Problems on a Helical Binder for a Bacterial DUF4365 Protein

The target is a bacterial DUF4365 domain-containing protein. The binder, an 83-residue helical minibinder, covers a surface of mixed character. M1, V2, V3 and F5 of the target offer greasy side chains. R6, R83, K84, R85 and R125 make much of the surrounding area positively charged, with D7 as an acidic exception. S79, I80, S81, A122 and T124 form a patch of mostly small side chains. The problems ask how substitutions in the binder suit these regions. Nothing here was measured at the bench: structures and outcomes alike are computed.

Target sequence: MVVEFRDVIGFRGEKLVELRLTDYSHFEKPLFRPGFLGEKWPSIDFYVELNSVRGKRPYFFAQVKTTSSALSAESTHLSISSRKRDIERLLRIPGPTYIFGVHEPTGRVFVRSIHTGMPVQAITRIPVAYELTSTNLEVLHREVRDFWSANDHKPAASVFS

Starting binder, the first working design: GKYEKEVDELLESDDFEDFVADLIVEDGYLDEIGMDVDEFLEIVKKVIKENYPEELIKAIEENEKELEKFVRKVIKEEFLKLQ

This is the structural model for those sequences.
């Protein structure tokens, strides 16, 4: 018997991320161009390009974790479960990588980074201060842009040239 | 038992494990016992396999809401033992 667990809220969470990343109500145009990767990619759901960056096409990868439960008792954190094996897989992906937490009942989207030197353990909380407000969308855009400005974008040579 | 292979396959599936882990985190018990979610998940899986294999199958055959109730019951029982 094939059992599908929480597919509806997971599907809605992915759409809510797309809507939040493409929100342009406070910008001349959307800061991001998300691309859904589908079900065959373990641990990652999106490839996201940055708009409005000259000379390069910066990007990041993202996992989406959606919850329907209430926020923490003091509303200080979103409770989601990205297990240690997912964290291990995300850390192996070159380039900026993030977890988006979605509180499905409110449609609010939060972000937490996967970065060098973090503990290799499950992530079960995202602080509410990391909500993708218009301000934090700009912060995310700048952080990813700055990463790629400091790193090479093409190899120097190829045997297939 | 009769369902042993089906239960083993289900308990080891990524989707079921993520489902249980999500419920563990949502119920908020981890803060009180200081345990990693992956550790608590393995405890819950072992308890279900050893004590409730037929109940798991029955809950899945009913619907997702009954499955959640069953798993949350096991989570709560195991949390209380660790207090």
């Amino acid at each position: 018997m094939v059992v599908e667990f929480r597919d509806v809220i997971g599907f809605r969470g992915e759409k809510l991320v797309e809507l939040r990343l493409t929100d342009y109500s406070h910008f001349e145009k959307p800061l991001f161009r998300p691309g859904f990767l589908g079900e065959k990619w373990p641990s990652i759901d999106f490839y996201v390009e940055l708009n409005s960056v000259r000379g390069k096409r910066p990007y990041f990868f993202a996992q989406v974790k959606t919850t329907s439960s209430a926020l923490s008792a003091e509303s200080t954190h979103l409770s989601i479960s990205s297990r240690k094996r997912d964290i291990e897989r995300l850390l192996r992906i070159p380039g900026p990588t993030y977890i988006f937490g979605v509180h499905e009942p409110t449609g609010r989207v939060f972000v937490r980074s996967i970065h060098t030197g973090m503990p290799v353990q499950a992530i079960t909380r995202i602080p509410v201060a990391y909500e993708l407000t218009s301000t934090n969308l700009e912060v995310l855009h700048r952080e990813v842009r700055d990463f790629w400005s400091a790193n090479d974008h093409k190899p120097a040579a190829s045997v297939f040239s | 038992g009769k369902y042993e292979k089906e239960v083993d396959e289900l308990l080891e599936s990524d989707d079921f494990e993520d489902f249980v882990a999500d419920l563990i985190v949502e119920d908020g018990y981890l803060d009180e016992i200081g345990m990693d979610v992956d550790e608590f998940l393995e405890i819950v899986k072992k308890v279900i396999k050893e004590n409730y294999p037929e109940e798991l199958i029955k809950a899945i055959e009913e619907n997702e809401k009954e499955l959640e109730k069953f798993v949350r019951k096991v989570i709560k029982e195991e949390f209380l033992k660790l207090q």

1. Problem: Assume V25→A, in helix 2 of the binder, is introduced. Is binding to the target predicted to drop?
Solution: Yes, it is predicted to drop, and the working design stays as it is. V25 packs against target residues S79, I80, S81 and T124; A25 keeps only I80. The smaller side chain probably fills the patch less well, although binder residue L30 picks up a contact with T124.

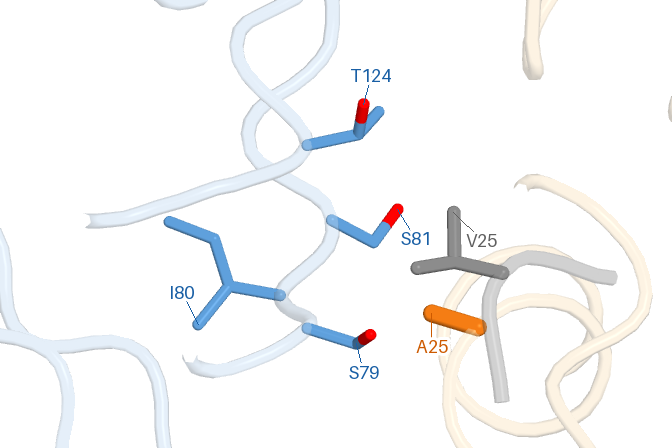
Close-up of V25→A beside target residues S79, I80, S81 and T124, with the old side chain gray, the new one orange and the target blue. Throughout, dashed lines are the polar contacts of just the one model drawn; only those that persist from model to model count as bonds in the text.

2. Problem: What is the verdict on D36→L, in a loop of the binder?
Solution: Detrimental by a wide margin, according to the prediction; the mutant is set aside. D36 only grazes A122 of the target, and with L36 the model no longer settles on a reliable placement. So slight a contact doesn't explain so large a fall, and the cause stays open.

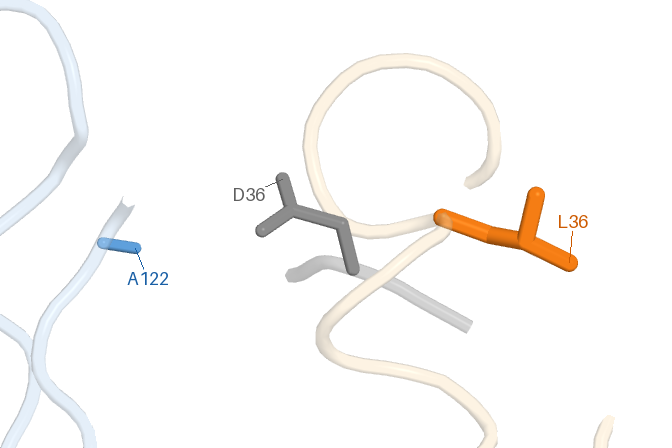
Close-up of D36→L near target residue A122, with the variant laid onto the earlier design's pose.

3. Problem: What would you expect if D38→E (helix 4), I60→Q (helix 5) and E68→Q (helix 6) were applied to the binder together?
Solution: Expect stronger binding, by prediction; this mutant becomes the working design. E38 keeps the salt bridge with target R83 and the hydrogen bond to the backbone of K84, and adds packing on both residues. Q60 gives up most of I60's contact with M1 and V3, while Q68 trades a salt bridge with R6 for a hydrogen bond. F16 and F19 now reach M1. The longer acidic side chain at 38 may help, but the three substitutions can't be separated.

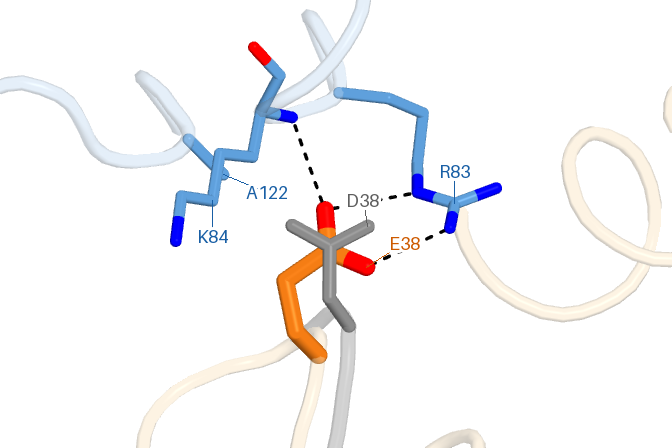
Close-up of D38→E with target residues R83, K84 and A122.

4. Problem: Assume E17→D and F19→I in helix 2, and E64→Y in helix 6, are introduced. Is binding predicted to drop?
Solution: Yes, it is predicted to drop sharply, and the working design stands. D17 keeps its salt bridge with target R83 but loses the one with R85. I19 still touches R6 but not M1 or V3. E64 holds the backbone of E4, F5 and R6 through hydrogen bonds; Y64 only packs on F5 and R6. Those lost polar contacts are a plausible part of the fall, with the blame shared among three substitutions.

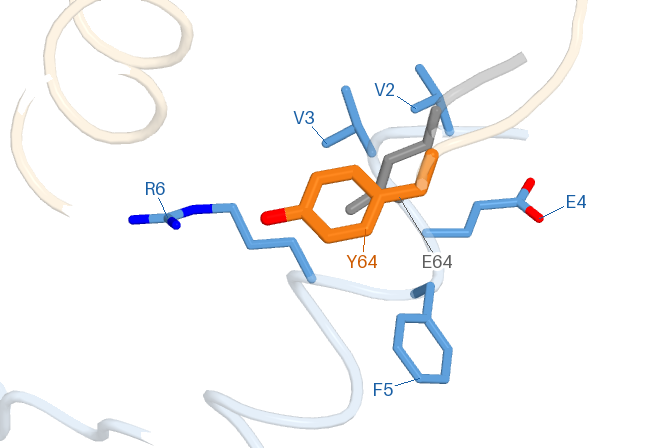
Close-up of E64→Y with target residues V2, V3, E4, F5 and R6.

5. Problem: What is the verdict on V25→R in helix 2 combined with E64→V in helix 6?
Solution: Strongly detrimental, as modelled, so the working design is unchanged. V25 sits against S79, I80, S81 and T124, and E64 bonds to the target backbone at E4, F5 and R6. The mutant has no dependable pose, so its new contacts can't be read. A large charged side chain probably suits the patch at 25 poorly, and V64 can't make E64's hydrogen bonds.

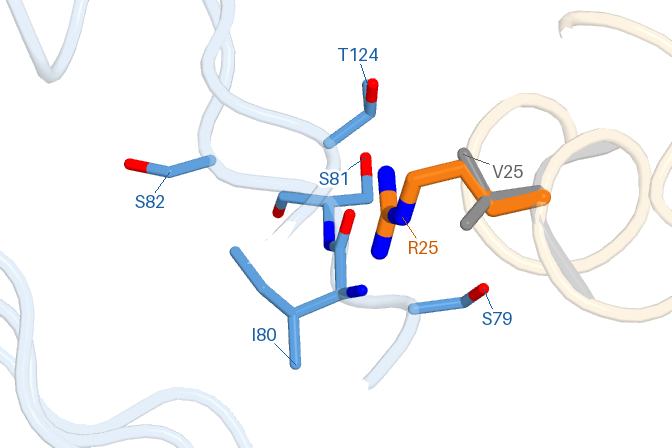
Close-up of V25→R by target residues S79, I80, S81, S82 and T124, with the variant laid onto the earlier design's pose.

6. Problem: What would you expect if L41→I, in helix 4, were applied to the binder and then tested against the target?
Solution: Expect much weaker binding, by prediction; the mutant is not kept. Locally this is a puzzle, because I41 packs on target R83 where L41 only brushes it. The losses lie elsewhere: F16 leaves M1, and F19 leaves M1 and R6. Why a substitution at 41 should accompany them, the contacts don't say.

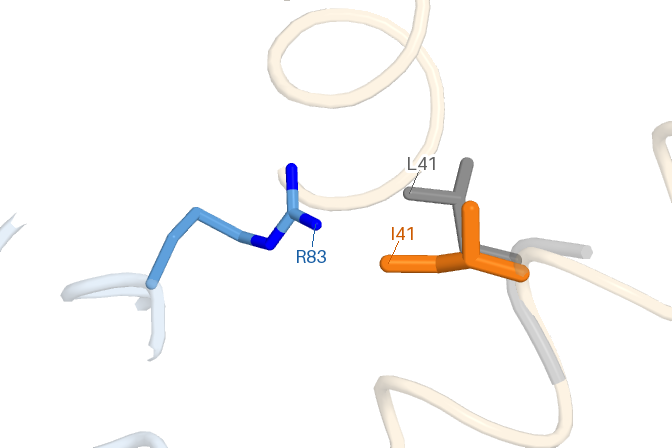
Close-up of L41→I beside target residue R83.

7. Problem: Assume V37→L, in helix 4, is introduced. Is binding predicted to drop?
Solution: No, it is predicted to rise, and this mutant becomes the working design. V37 packs on T124 of the target; L37 keeps that contact and adds A122, probably because the larger side chain covers more of the surface. D22 also gains a salt bridge with R6 and a hydrogen bond to S81, while E26 loses its packing on S69.

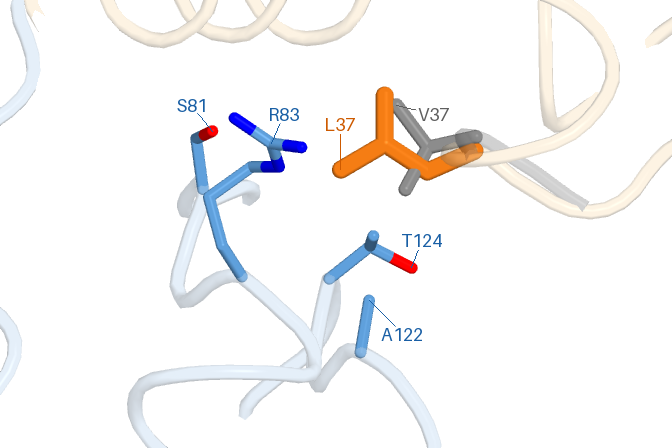
Close-up of V37→L with target residues S81, R83, A122 and T124.

8. Problem: What is the verdict on F16→Y (helix 2), L41→A (helix 4) and E64→R (helix 6) made together?
Solution: Detrimental, and heavily so in the prediction; the working design remains. Before the change, F16 packs on M1, L41 brushes R83, and E64 bonds to the backbone of E4, F5 and R6. Afterwards the complex has no trustworthy arrangement. R64 would bring positive charge close to the target's R6, a likely handicap, but no single substitution can be held responsible.

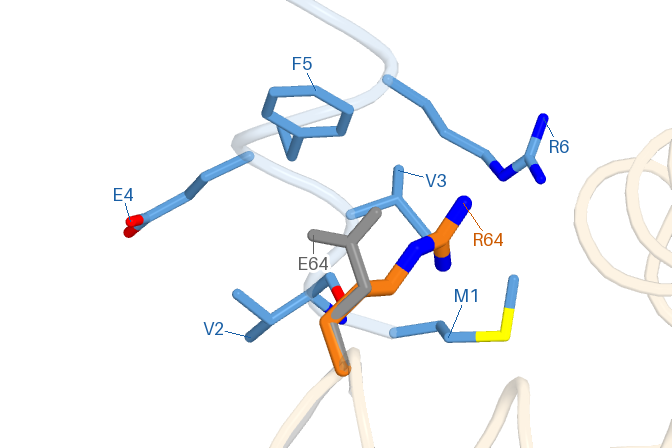
Close-up of E64→R among target residues M1, V2, V3, E4, F5 and R6, with the variant laid onto the earlier design's pose.

9. Problem: What would you expect if V25→E, in helix 2, were applied to the binder?
Solution: Expect far weaker binding, as computed; the mutant is dropped. V25 packs on S79, I80, S81 and T124, and with E25 the modelled complex loses its definite pose. This substitution stands alone, so the fall belongs to it. The likely reason is that a charged side chain replaces a nonpolar one that packs well.

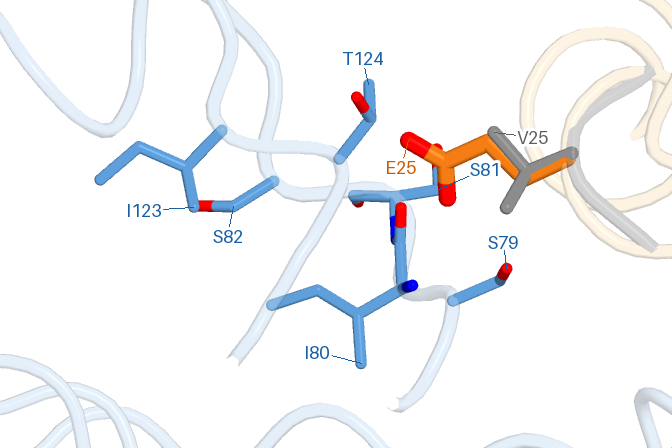
Close-up of V25→E near target residues S79, I80, S81, S82, I123 and T124, with the variant laid onto the earlier design's pose.

10. Problem: Assume D14→Y and D15→M in helix 2, and E64→F in helix 6, are introduced. Is binding predicted to drop?
Solution: Yes, it is predicted to drop, and the working design holds. Y14 still packs on target R85 but, being uncharged, loses the salt bridge. M15 moves from M1 to V3. F64 packs on V2 and F5 but gives up the hydrogen bonds to the target backbone. Greasy contacts apparently don't repay the lost polar ones, though the shares are unknown.

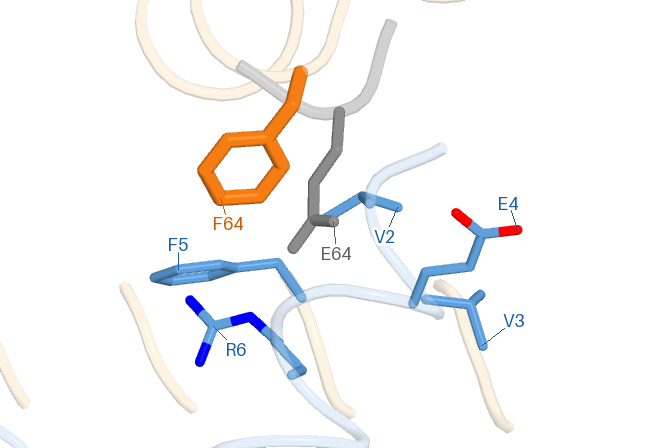
Close-up of E64→F with target residues V2, V3, E4, F5 and R6.

11. Problem: What is the verdict on D22→E and V25→I in helix 2, with E38→D in helix 4?
Solution: Detrimental, on the model's estimate, so nothing is carried forward. E22 keeps the salt bridge with R6 but loses the hydrogen bond to S81. I25 touches the same four target residues as V25. D38 retains its polar contacts with R83 and K84 but no longer packs on R83. The visible losses are small, and the contacts don't single out a culprit.

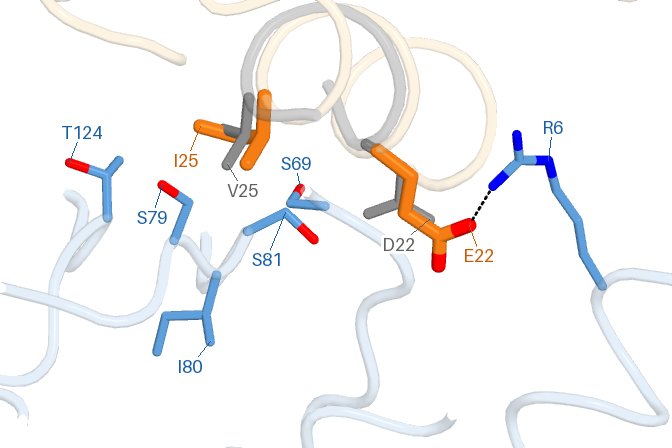
Close-up of V25→I and D22→E with target residues R6, S69, S79, I80, S81 and T124.

12. Problem: What would you expect if L10→I (helix 1), D14→G (helix 2) and D31→E (helix 3) were applied together?
Solution: Expect weaker binding, by prediction; the working design is retained. G14 has no side chain to make D14's salt bridge with target R85, the clearest loss. E31 keeps its salt bridge with R125 but not the hydrogen bond to H77, and I10 loses L10's faint touch on M1. The three effects remain entangled.

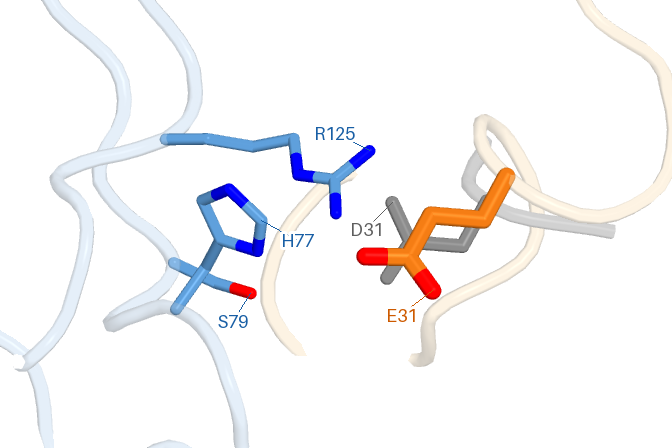
Close-up of D31→E with target residues H77, S79 and R125.

13. Problem: Assume L23→F in helix 2 and E64→L in helix 6 are introduced. Is binding predicted to drop?
Solution: Yes, a drop is predicted, and the mutant is rejected. F23 only skims target R6, where L23 packs on it. L64 packs on F5 but can't replace E64's hydrogen bonds to the backbone of E4, F5 and R6. F16 and F19 also leave M1. The lost bonds are a likely contributor, not a proven one.

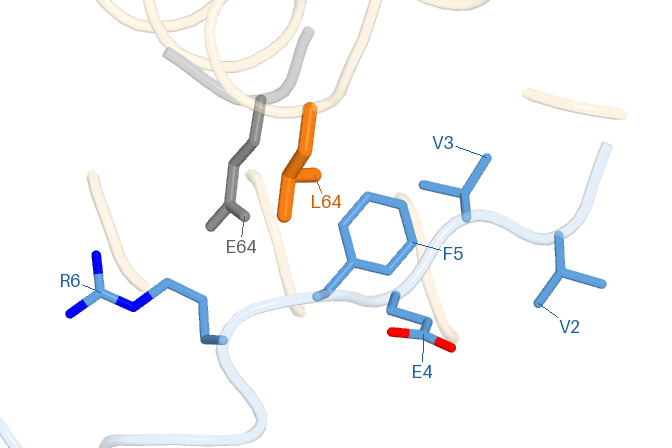
Close-up of E64→L with target residues V2, V3, E4, F5 and R6.

14. Problem: What is the verdict on D15→R in helix 2 together with L41→I in helix 4?
Solution: Beneficial, as predicted, and this mutant becomes the working design. D15 packs on M1; R15 instead forms a salt bridge with the target's D7, a sensible pairing of opposite charges. I41 packs on R83, which L41 hardly meets. Since L41→I alone fares badly in an earlier background, D15→R may matter most, but it is never tried by itself.

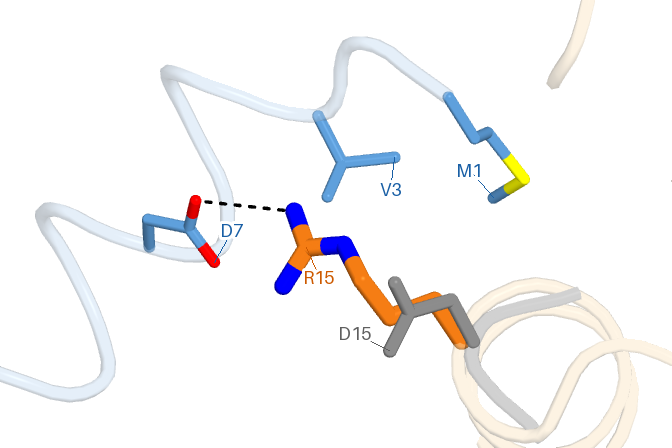
Close-up of D15→R with target residues M1, V3 and D7.

15. Problem: What would you expect if R15→D and D22→E in helix 2, and E64→L in helix 6, were applied to the binder?
Solution: Expect much weaker binding, by prediction; the working design stays. D15 packs on F5 but loses the salt bridge with target D7, whose charge it shares. E22 barely meets S81 and no longer pairs with R6. L64 just touches F5, without E64's backbone hydrogen bonds. L10, F16 and F19 all leave M1. The damage is broad and can't be divided.

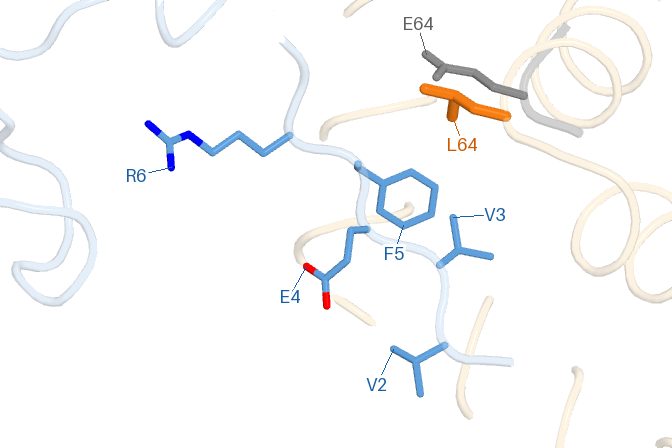
Close-up of E64→L with target residues V2, V3, E4, F5 and R6.

16. Problem: Assume V25→I and E26→Q, neighbors in helix 2, are introduced. Is binding predicted to drop?
Solution: Yes, it is predicted to drop steeply, and the pair is discarded. V25 packs on S79, I80, S81 and T124, while E26 packs on S69 and forms a salt bridge with target R6. The mutant has no reliable pose. Q26 is uncharged and can't form that salt bridge, a probable part of the trouble, but I25 may contribute too.

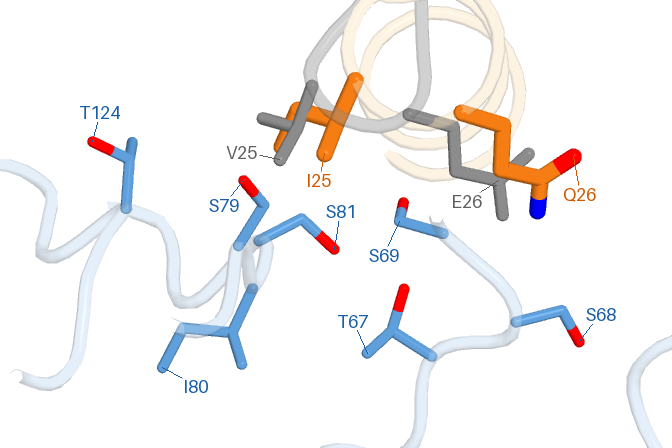
Close-up of V25→I and E26→Q with target residues T67, S68, S69, S79, I80, S81 and T124.

17. Problem: What is the verdict on E38→Q, in helix 4?
Solution: Detrimental, and severely so in the prediction; the working design is kept. E38 packs on R83 and K84, forms a salt bridge with R83 and bonds to the backbone of K84. Q38 is similar in size but uncharged, and the pose becomes unreliable. Losing negative charge beside two basic target residues is the likely reason.

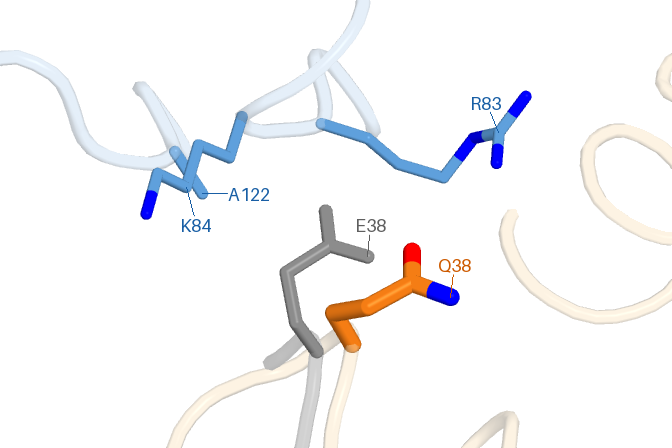
Close-up of E38→Q with target residues R83, K84 and A122.

The best design overall is therefore the mutant of problem 14, predicted to be far better than the starting binder. It carries D15→R, V37→L, D38→E, L41→I, I60→Q and E68→Q.

Final binder: GKYEKEVDELLESDRFEDFVADLIVEDGYLDEIGMDLEEFIEIVKKVIKENYPEELIKAQEENEKELQKFVRKVIKEEFLKLQ

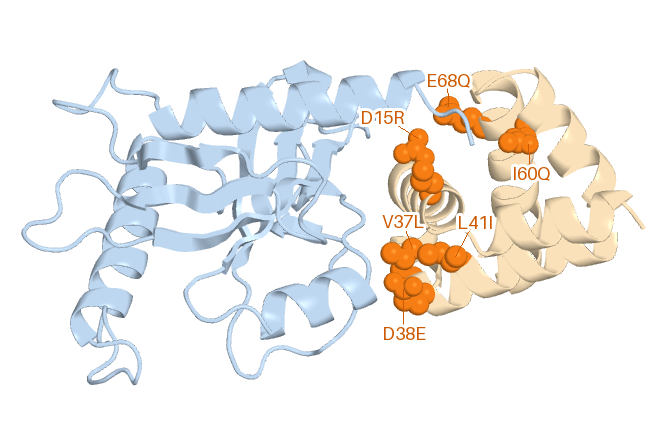
The whole final complex, target pale blue and binder pale orange, with the side chains that differ from the start as orange spheres.

What does this target want from a binder? The predictions favor acidic side chains facing its basic residues: D14, E17 and D18 toward R83 and R85, D22 and E26 toward R6, D31 toward R125, and E38 toward R83 and K84. The evidence is firmest at 38, where the uncharged glutamine fails alone; aspartate also makes the salt bridge there, but appears in a weaker mixed mutant. At 15, near the target's D7, arginine is favored, though its gain comes alongside L41→I.

Position 25 wants a compact nonpolar side chain. Alanine and glutamate each lose alone, arginine loses in company, and isoleucine appears only in losing combinations, so valine remains the safest choice. At 37, leucine is favored over valine on its own evidence. At 64, glutamate bonds to the target backbone, and every replacement tried, whether greasy, aromatic or basic, sits in a losing mutant, always with other substitutions. F16 and F19 supply greasy contact with M1, and F19 also with V3.

The predictions advise against charge in the patch at 25, against removing negative charge at 38, and against giving up E64's polar contacts for greasy ones. L41→I calls for caution, since it loses alone and wins only with D15→R. D36→L is best avoided, though its contacts don't show why.